# Substitutions in a minibinder against a haloarchaeal UspA-related protein

The target was a UspA-related nucleotide-binding protein from Halobacteriales, a member of the universal stress protein family.

Target sequence: MYDTIIVPTDGSDAAQSAVEHGISQAGAHDARLFFLAVVEMSGSTASEAHRGEAVEEKRTAKREVVDALVGEATEAGVDAEGIVEVGIPSRVIVEEATDRGIDMIIMGTQARSGVGRFLFGSVTDQVIQDGEIPVLAIQS

Starting 81-residue minibinder: HEDSDEEIYIALKKKSPDEGGAKFHMYLKVKFDENGKPKVVGFGVEVDKKNITRKELKEFLKELLEEFNRILEALSEVRKQ

This is the structural model for those sequences.
Amino acid sequence: MYDTIIVPTDGSDAAQSAVEHGISQAGAHDARLFFLAVVEMSGSTASEAHRGEAVEEKRTAKREVVDALVGEATEAGVDAEGIVEVGIPSRVIVEEATDRGIDMIIMGTQARSGVGRFLFGSVTDQVIQDGEIPVLAIQS
Amino acid sequence: HEDSDEEIYIALKKKSPDEGGAKFHMYLKVKFDENGKPKVVGFGVEVDKKNITRKELKEFLKELLEEFNRILEALSEVRKQ
Repeated sequence: MYDTIIVPTDGSDAAQSAVEHGISQAGAHDARLFFLAVVEMSGSTASEAHRGEAVEEKRTAKREVVDALVGEATEAGVDAEGIVEVGIPSRVIVEEATDRGIDMIIMGTQARSGVGRFLFGSVTDQVIQDGEIPVLAIQS
Repeated sequence: HEDSDEEIYIALKKKSPDEGGAKFHMYLKVKFDENGKPKVVGFGVEVDKKNITRKELKEFLKELLEEFNRILEALSEVRKQ
């Protein structure tokens, strides 16, 4: 029984499969849906002045992405909210999910062959390892 | 309608509340059959404690399987609409 769902997205095709699953699950269970976009802090050597301007530009771009996804969810009759944060993606995802009492995280992942230990991608693997919230990883 | 290549992984973790306690990482690999019903087609388990007791193992597996069953049921309900 899942009342709140968060879908982290980077706007990629892999993330879109997770978006579609998030909307479907939220609609079927009358759950509240959150879309989360993270502006990644990199180890770039860019100057401090240029770094500040680049972050705000990226934040604006991420806002446009989540706003479009909220529109998509609204067209499907789903109550949704968009969130944009700056930081390390796996850390932000776990923190936002914890702070909001999220019941399920739905994430897209790159296809990887193999059986055995977690092959979802570094961000998804870290979210699974660092949190206790169930993760539904979509490989398309 | 082409949906045959999508793979879904349900990943769960349970850990002891004690520092240094056991952690269980388990996943199920799921595909939908032609009727839209989820089928488990693979799984993986990792335990980070060398000397886990039989009681700890049974308790954690029971909790993880109960959660997996809830998620599988939720996935089935979406496909039934």

The site centred on the target's strand V135–Q139, flanked by a helical face from S17 to H29, by Y2 and M104, and by loops carrying R117, F120 and E132. The binder's first strand paired with this strand, while its helix lay against Y2, M104 and the helical face.

All structures and outcomes here were computed, not measured, and real binding may differ. Each mutant was compared with the reference, the best design up to that point, initially the starting one.

## I10S

I10S made predicted binding much weaker. Binder I10, in the first strand, had packed against the target's L136; with serine, the complex could not be modelled reliably. A small polar side chain probably left this hydrophobic spot poorly covered.

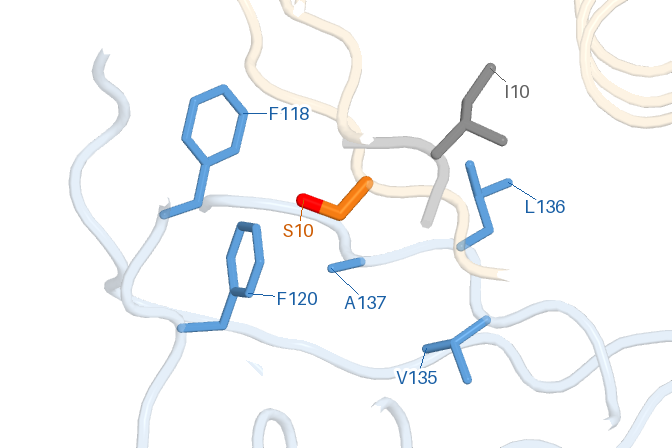
I10S near target V135, L136 and A137, with the old side chain gray, the new one orange and target residues blue. These views use one predicted model apiece and draw its polar contacts as dashes; the text goes by what most predictions agree on, which may be fewer bonds.

## E6Q + E67A

With E6Q + E67A, predicted binding was much weaker. The binder's loop residue E6 had hydrogen-bonded to target H21, and its helix residue E67 to target Y2. The mutant had no dependable placement, and the cost of losing each carboxylate could not be separated.

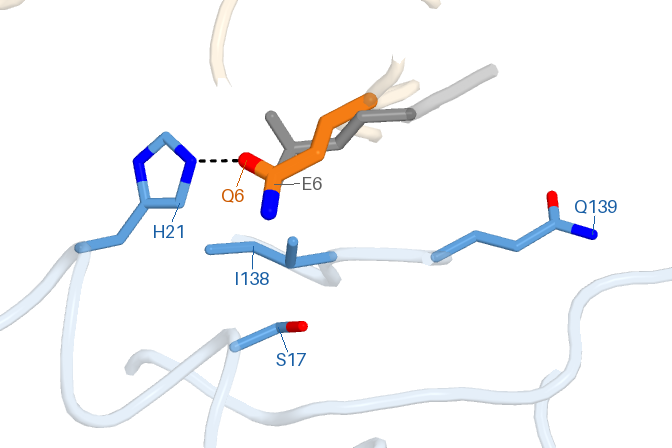
E6Q with target S17, H21, I138 and Q139.

## I71L

I71L weakened predicted binding. From the binder's helix, I71 had rested on target Y2 and M104. Leucine is equally hydrophobic, so shape may have mattered, but the modelled complex was too uncertain to show how.

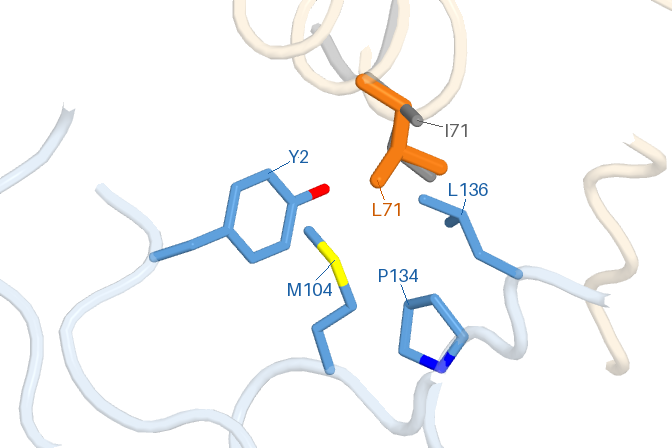
I71L with target Y2, M104, P134 and L136.

## H25F + V78A

H25F + V78A gave much stronger predicted binding and became the reference. In the binder's second strand, H25 had touched target F118, whereas F25 packed on I128, a suitable nonpolar partner. In the helix, A78 kept valine's contact with target Q25 but not S24. The binder also gained a hydrogen bond from A74's backbone to Q25, and Q81 reached target A28. The smaller alanine may have let the helix settle, though neither substitution could be credited alone.

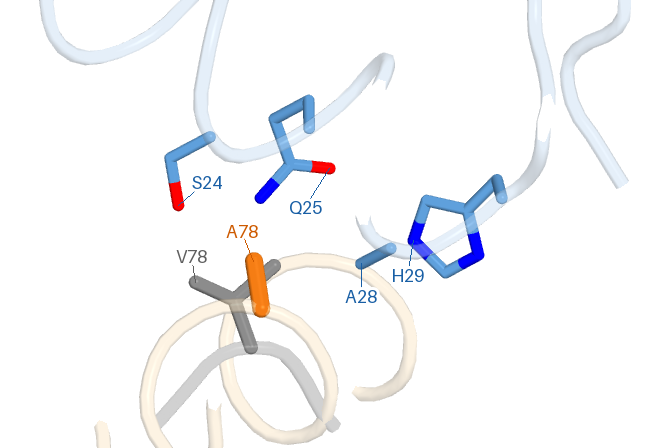
V78A with target S24, Q25, A28 and H29.

## I10V + E46Q

Predicted binding was much weaker for I10V + E46Q. Binder V10 still packed on target L136, but Q46, in the third strand, only grazed target R117, where glutamate had packed. Either the shorter side chain or the lost negative charge could have been responsible.

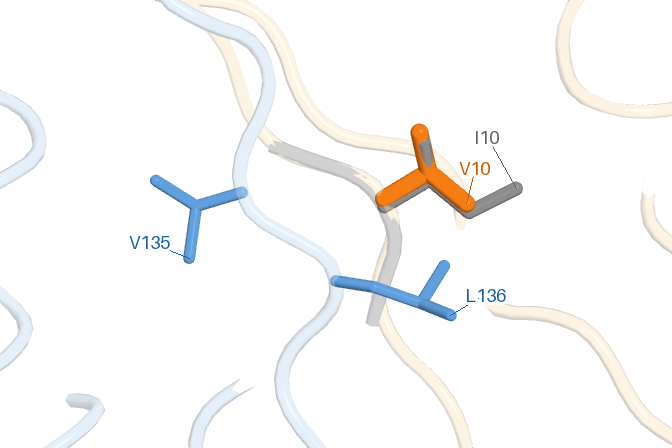
I10V with target V135 and L136.

## F25M + E46L

F25M + E46L also led to much weaker predicted binding. Binder M25 retained the contact with target I128, while L46 lost R117, a poor partner for leucine. Farther away, binder A74 lost its hydrogen bond to target Q25 and its packing on H29, suggesting a wider shift.

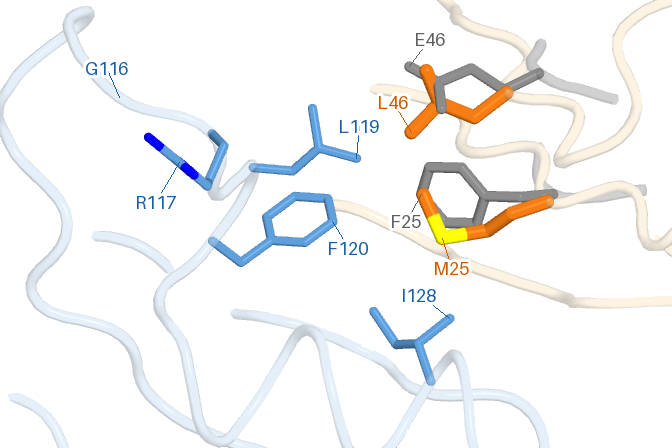
F25M + E46L with target R117, F120 and I128.

## E6K

E6K made predicted binding much weaker. Binder K6 formed a salt bridge with target E20, but gave up glutamate's hydrogen bond to H21 and packing on H21 and I138. The new charge pair apparently could not replace them.

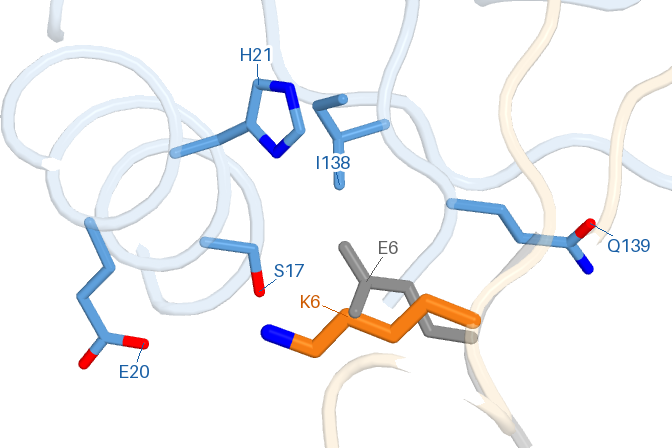
E6K with target E20, H21 and I138.

## E46A + I71V

For E46A + I71V, predicted binding was weaker. Binder A46 no longer reached target R117. V71 kept Y2 and M104 and added L136, but binder L75 lost L136 and Q81 lost A28, so the helix traded contacts without a clear gain.

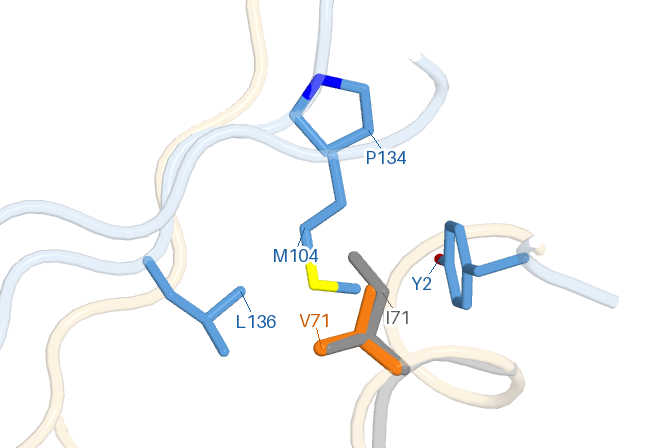
I71V with target Y2, M104 and L136.

## E7N + A78V

E7N + A78V weakened predicted binding. Binder N7 preserved the backbone hydrogen bond to target Q139 and also packed against it. The restored V78 only brushed target S24 and A28, where alanine had packed on Q25, and binder Q81 lost A28. This was consistent with a preference for alanine, without isolating it.

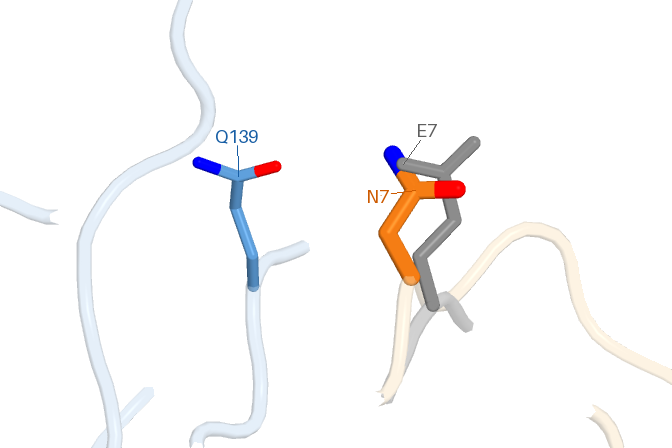
E7N with target Q139.

## E6D + A74M

Predicted binding was stronger with E6D + A74M, the new reference. Binder D6 kept the hydrogen bond to target H21 and packed on I138 and S140. In the helix, M74 retained alanine's contacts with target Y2 and H29 and added packing on Q25 and M104, plausibly filling space between them. Binder I8 gained H21 and E67 bonded to Y2, while L75 loosened from L136. Either substitution might have carried the gain.

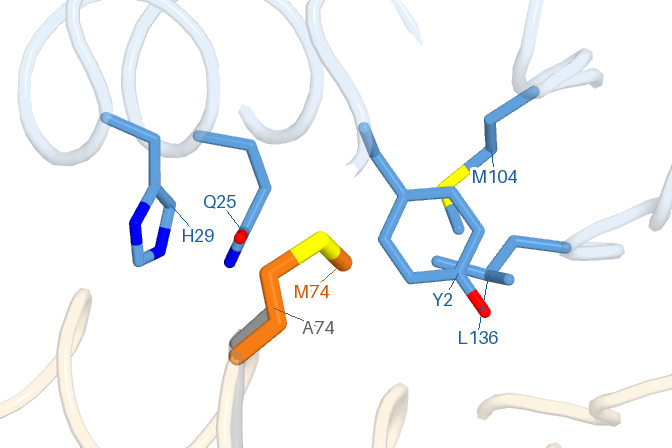
A74M with target Y2, Q25, H29 and M104.

## I8Y

I8Y resulted in much weaker predicted binding. Binder I8, in the first strand, had packed on target H21, L136 and I138. Tyrosine lost L136, and binder D6 lost its hydrogen bond to H21. A ring seemed to fit this space less well than a compact aliphatic group.

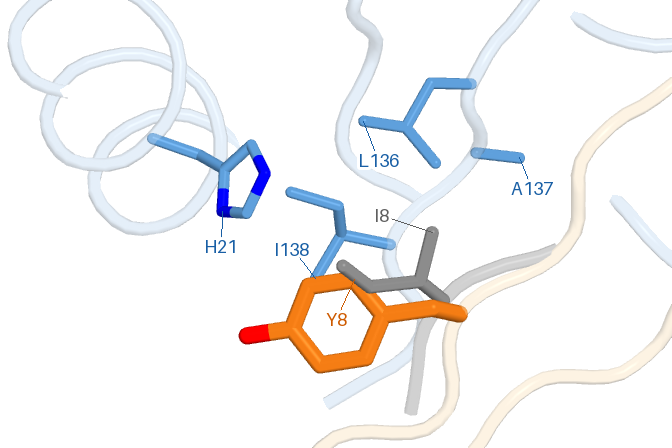
I8Y with target H21, L136 and I138.

## I8H + L75M

With I8H + L75M, predicted binding was again much weaker. Binder H8 left target H21 and L136, keeping I138 and bonding to Q139's backbone. Binder D6 lost H21 and I138, and E7 lost its strand pairing with Q139. M75, like leucine, made only glancing contacts, so the ring at position 8 was the likelier cause.

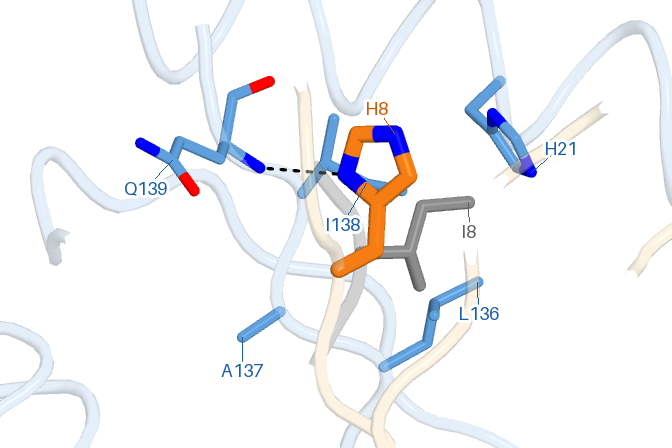
I8H with target H21, L136, I138 and Q139.

## A11I + L12F

A11I + L12F made predicted binding much weaker. Binder I11 kept target I128 and V135 and added F118 and F120, while F12 packed on P134 as leucine had. However, binder I71 lost Y2 and M104, and M74 lost Q25. Extra bulk on the strand may have displaced the helix.

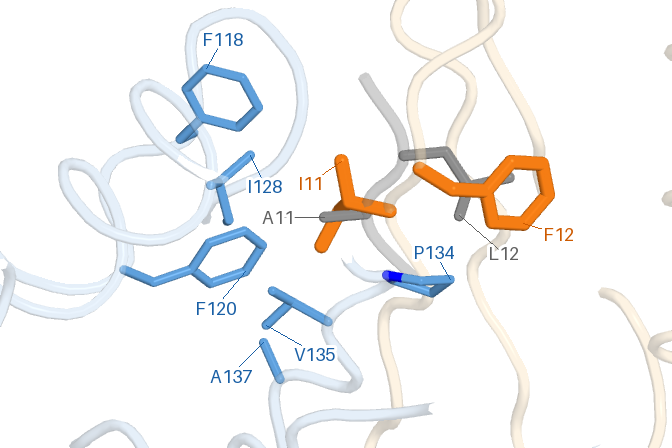
A11I + L12F with target F118, F120, I128 and P134.

## D3K + E67N

Predicted binding was weaker for D3K + E67N. The binder's loop residue D3 had sat near the like-charged target E20; K3 removed that pairing and packed on H21. Binder N67 still hydrogen-bonded to target Y2. These contacts did not explain the loss.

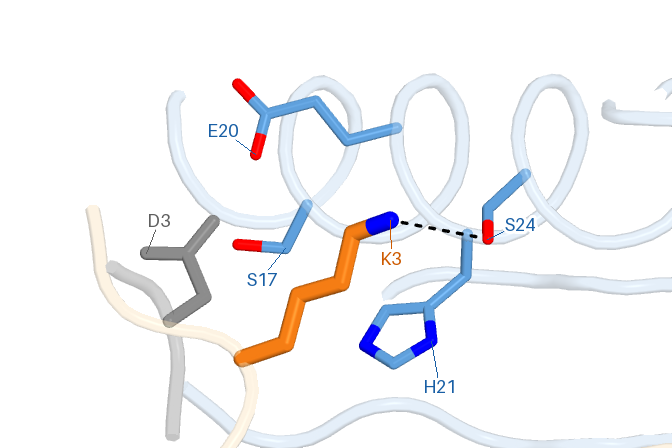
D3K with target S17, E20, H21 and S24.

## K15Q

K15Q left predicted binding about the same, and the reference stayed. Binder Q15, in the first strand, made less contact with target E132 than lysine had. Nearby binder K13 picked up E132 and the backbone of G131, perhaps compensating.

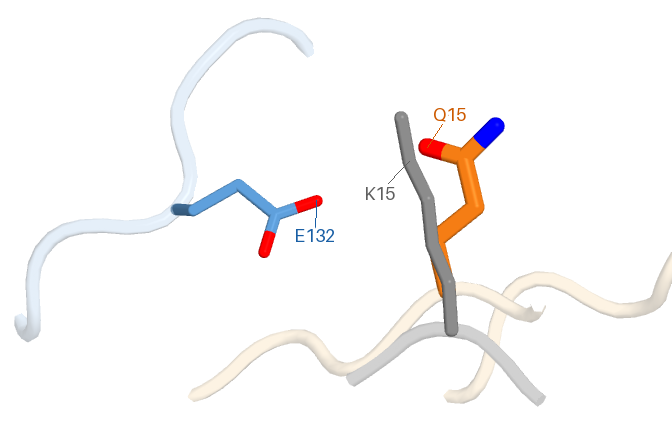
K15Q with target E132.

## E7T

E7T strengthened predicted binding and was carried forward as the reference. Binder T7 kept the backbone hydrogen bond to target Q139, and binder Y9 gained packing on Q139. Threonine favors β-strands and may have steadied this end of the pairing.

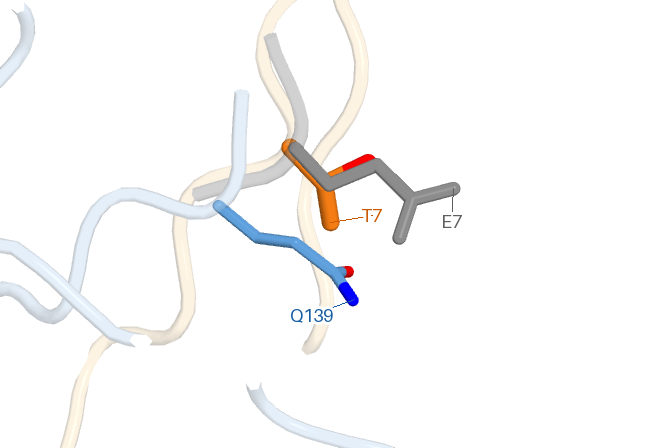
E7T with target Q139.

## I10T

With I10T, predicted binding was much weaker, and the binder could not be placed reliably. Its I10 had only lightly touched target V135 and L136 in the reference. Since serine and valine mutants had also fared poorly, isoleucine's full hydrophobic bulk may have supported the binder's own fold too.

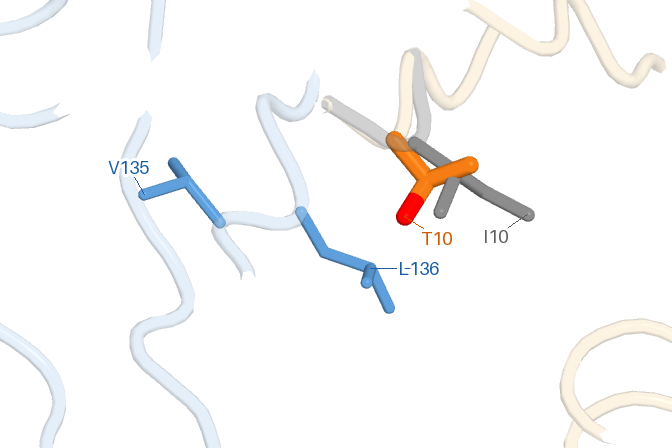
I10T with target V135 and L136.

## E46S + L75Y

E46S + L75Y gave much weaker predicted binding. Binder S46 lost glutamate's already faint contact with target R117. Y75, unlike the marginal leucine, hydrogen-bonded to target H21 and packed on H21 and Q25, but binder I71 lost M104. The larger ring may have shifted the helix.

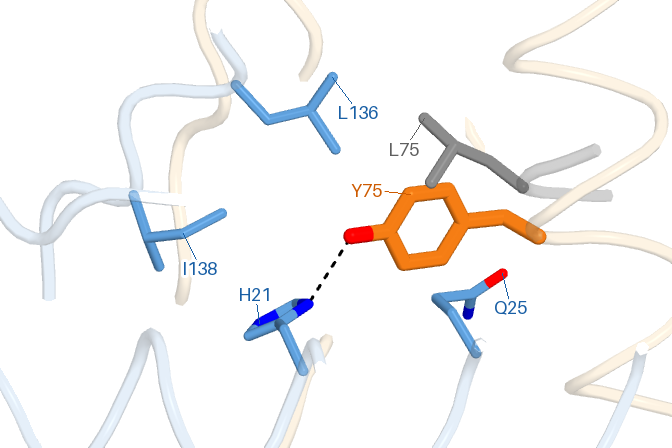
L75Y with target H21, Q25 and L136.

## L12F + E77D

Predicted binding was much weaker with L12F + E77D. Binder F12 and the helix residue D77 kept their respective target partners, P134 and H29. Binder I10 gained L136, but Y9 lost A111 and Y27 lost F120. Both mutants containing L12F thus lost packing elsewhere, hinting that the ring disturbed the fit.

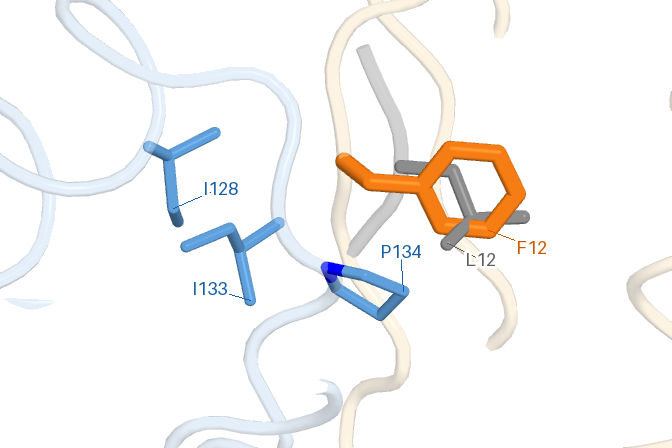
L12F with target I128, I133 and P134.

## The resulting design

The best design carried E6D + E7T + H25F + A74M + V78A. Its predicted binding was much stronger than at the start, and its interface was modelled with confidence.

Final sequence: HEDSDDTIYIALKKKSPDEGGAKFFMYLKVKFDENGKPKVVGFGVEVDKKNITRKELKEFLKELLEEFNRILEMLSEARKQ

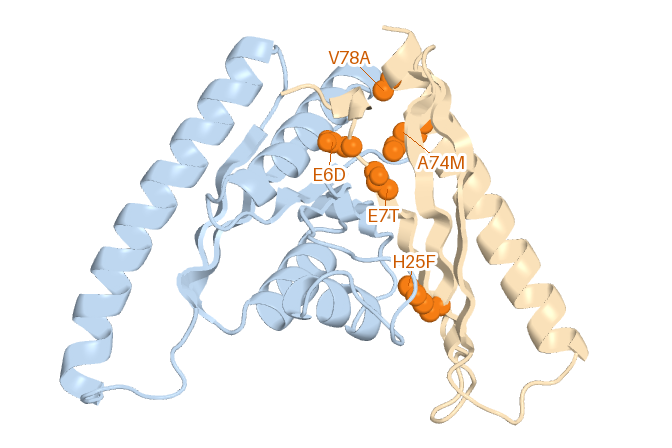
The final complex, with the target pale blue, the binder pale orange and side chains that differ from the start as orange spheres.

## What the target wants from a binder

The predictions favored a strand whose backbone at binder positions 7, 9 and 11 paired with target Q139, A137 and V135. Threonine suited position 7, and isoleucine suited positions 8 and 10 beside target L136. The best design had a carboxylate at position 6 bonding to target H21, with aromatic Y9, F25 and Y27 covering the target's F120 and I128.

On the binder's helix, the favored combination was E67 bonding to target Y2, hydrophobic I71 and M74 over Y2 and M104, and a small A78 against Q25. Glutamate at binder position 46, near target R117, appeared worth keeping, although it was never replaced alone.

The predictions disfavored lysine at binder position 6, rings at 8, smaller or polar residues at 10, leucine at 71 and, less certainly, added bulk at 11, 12 and 75. New local contacts generally did not help when strand pairing or helix packing was lost elsewhere.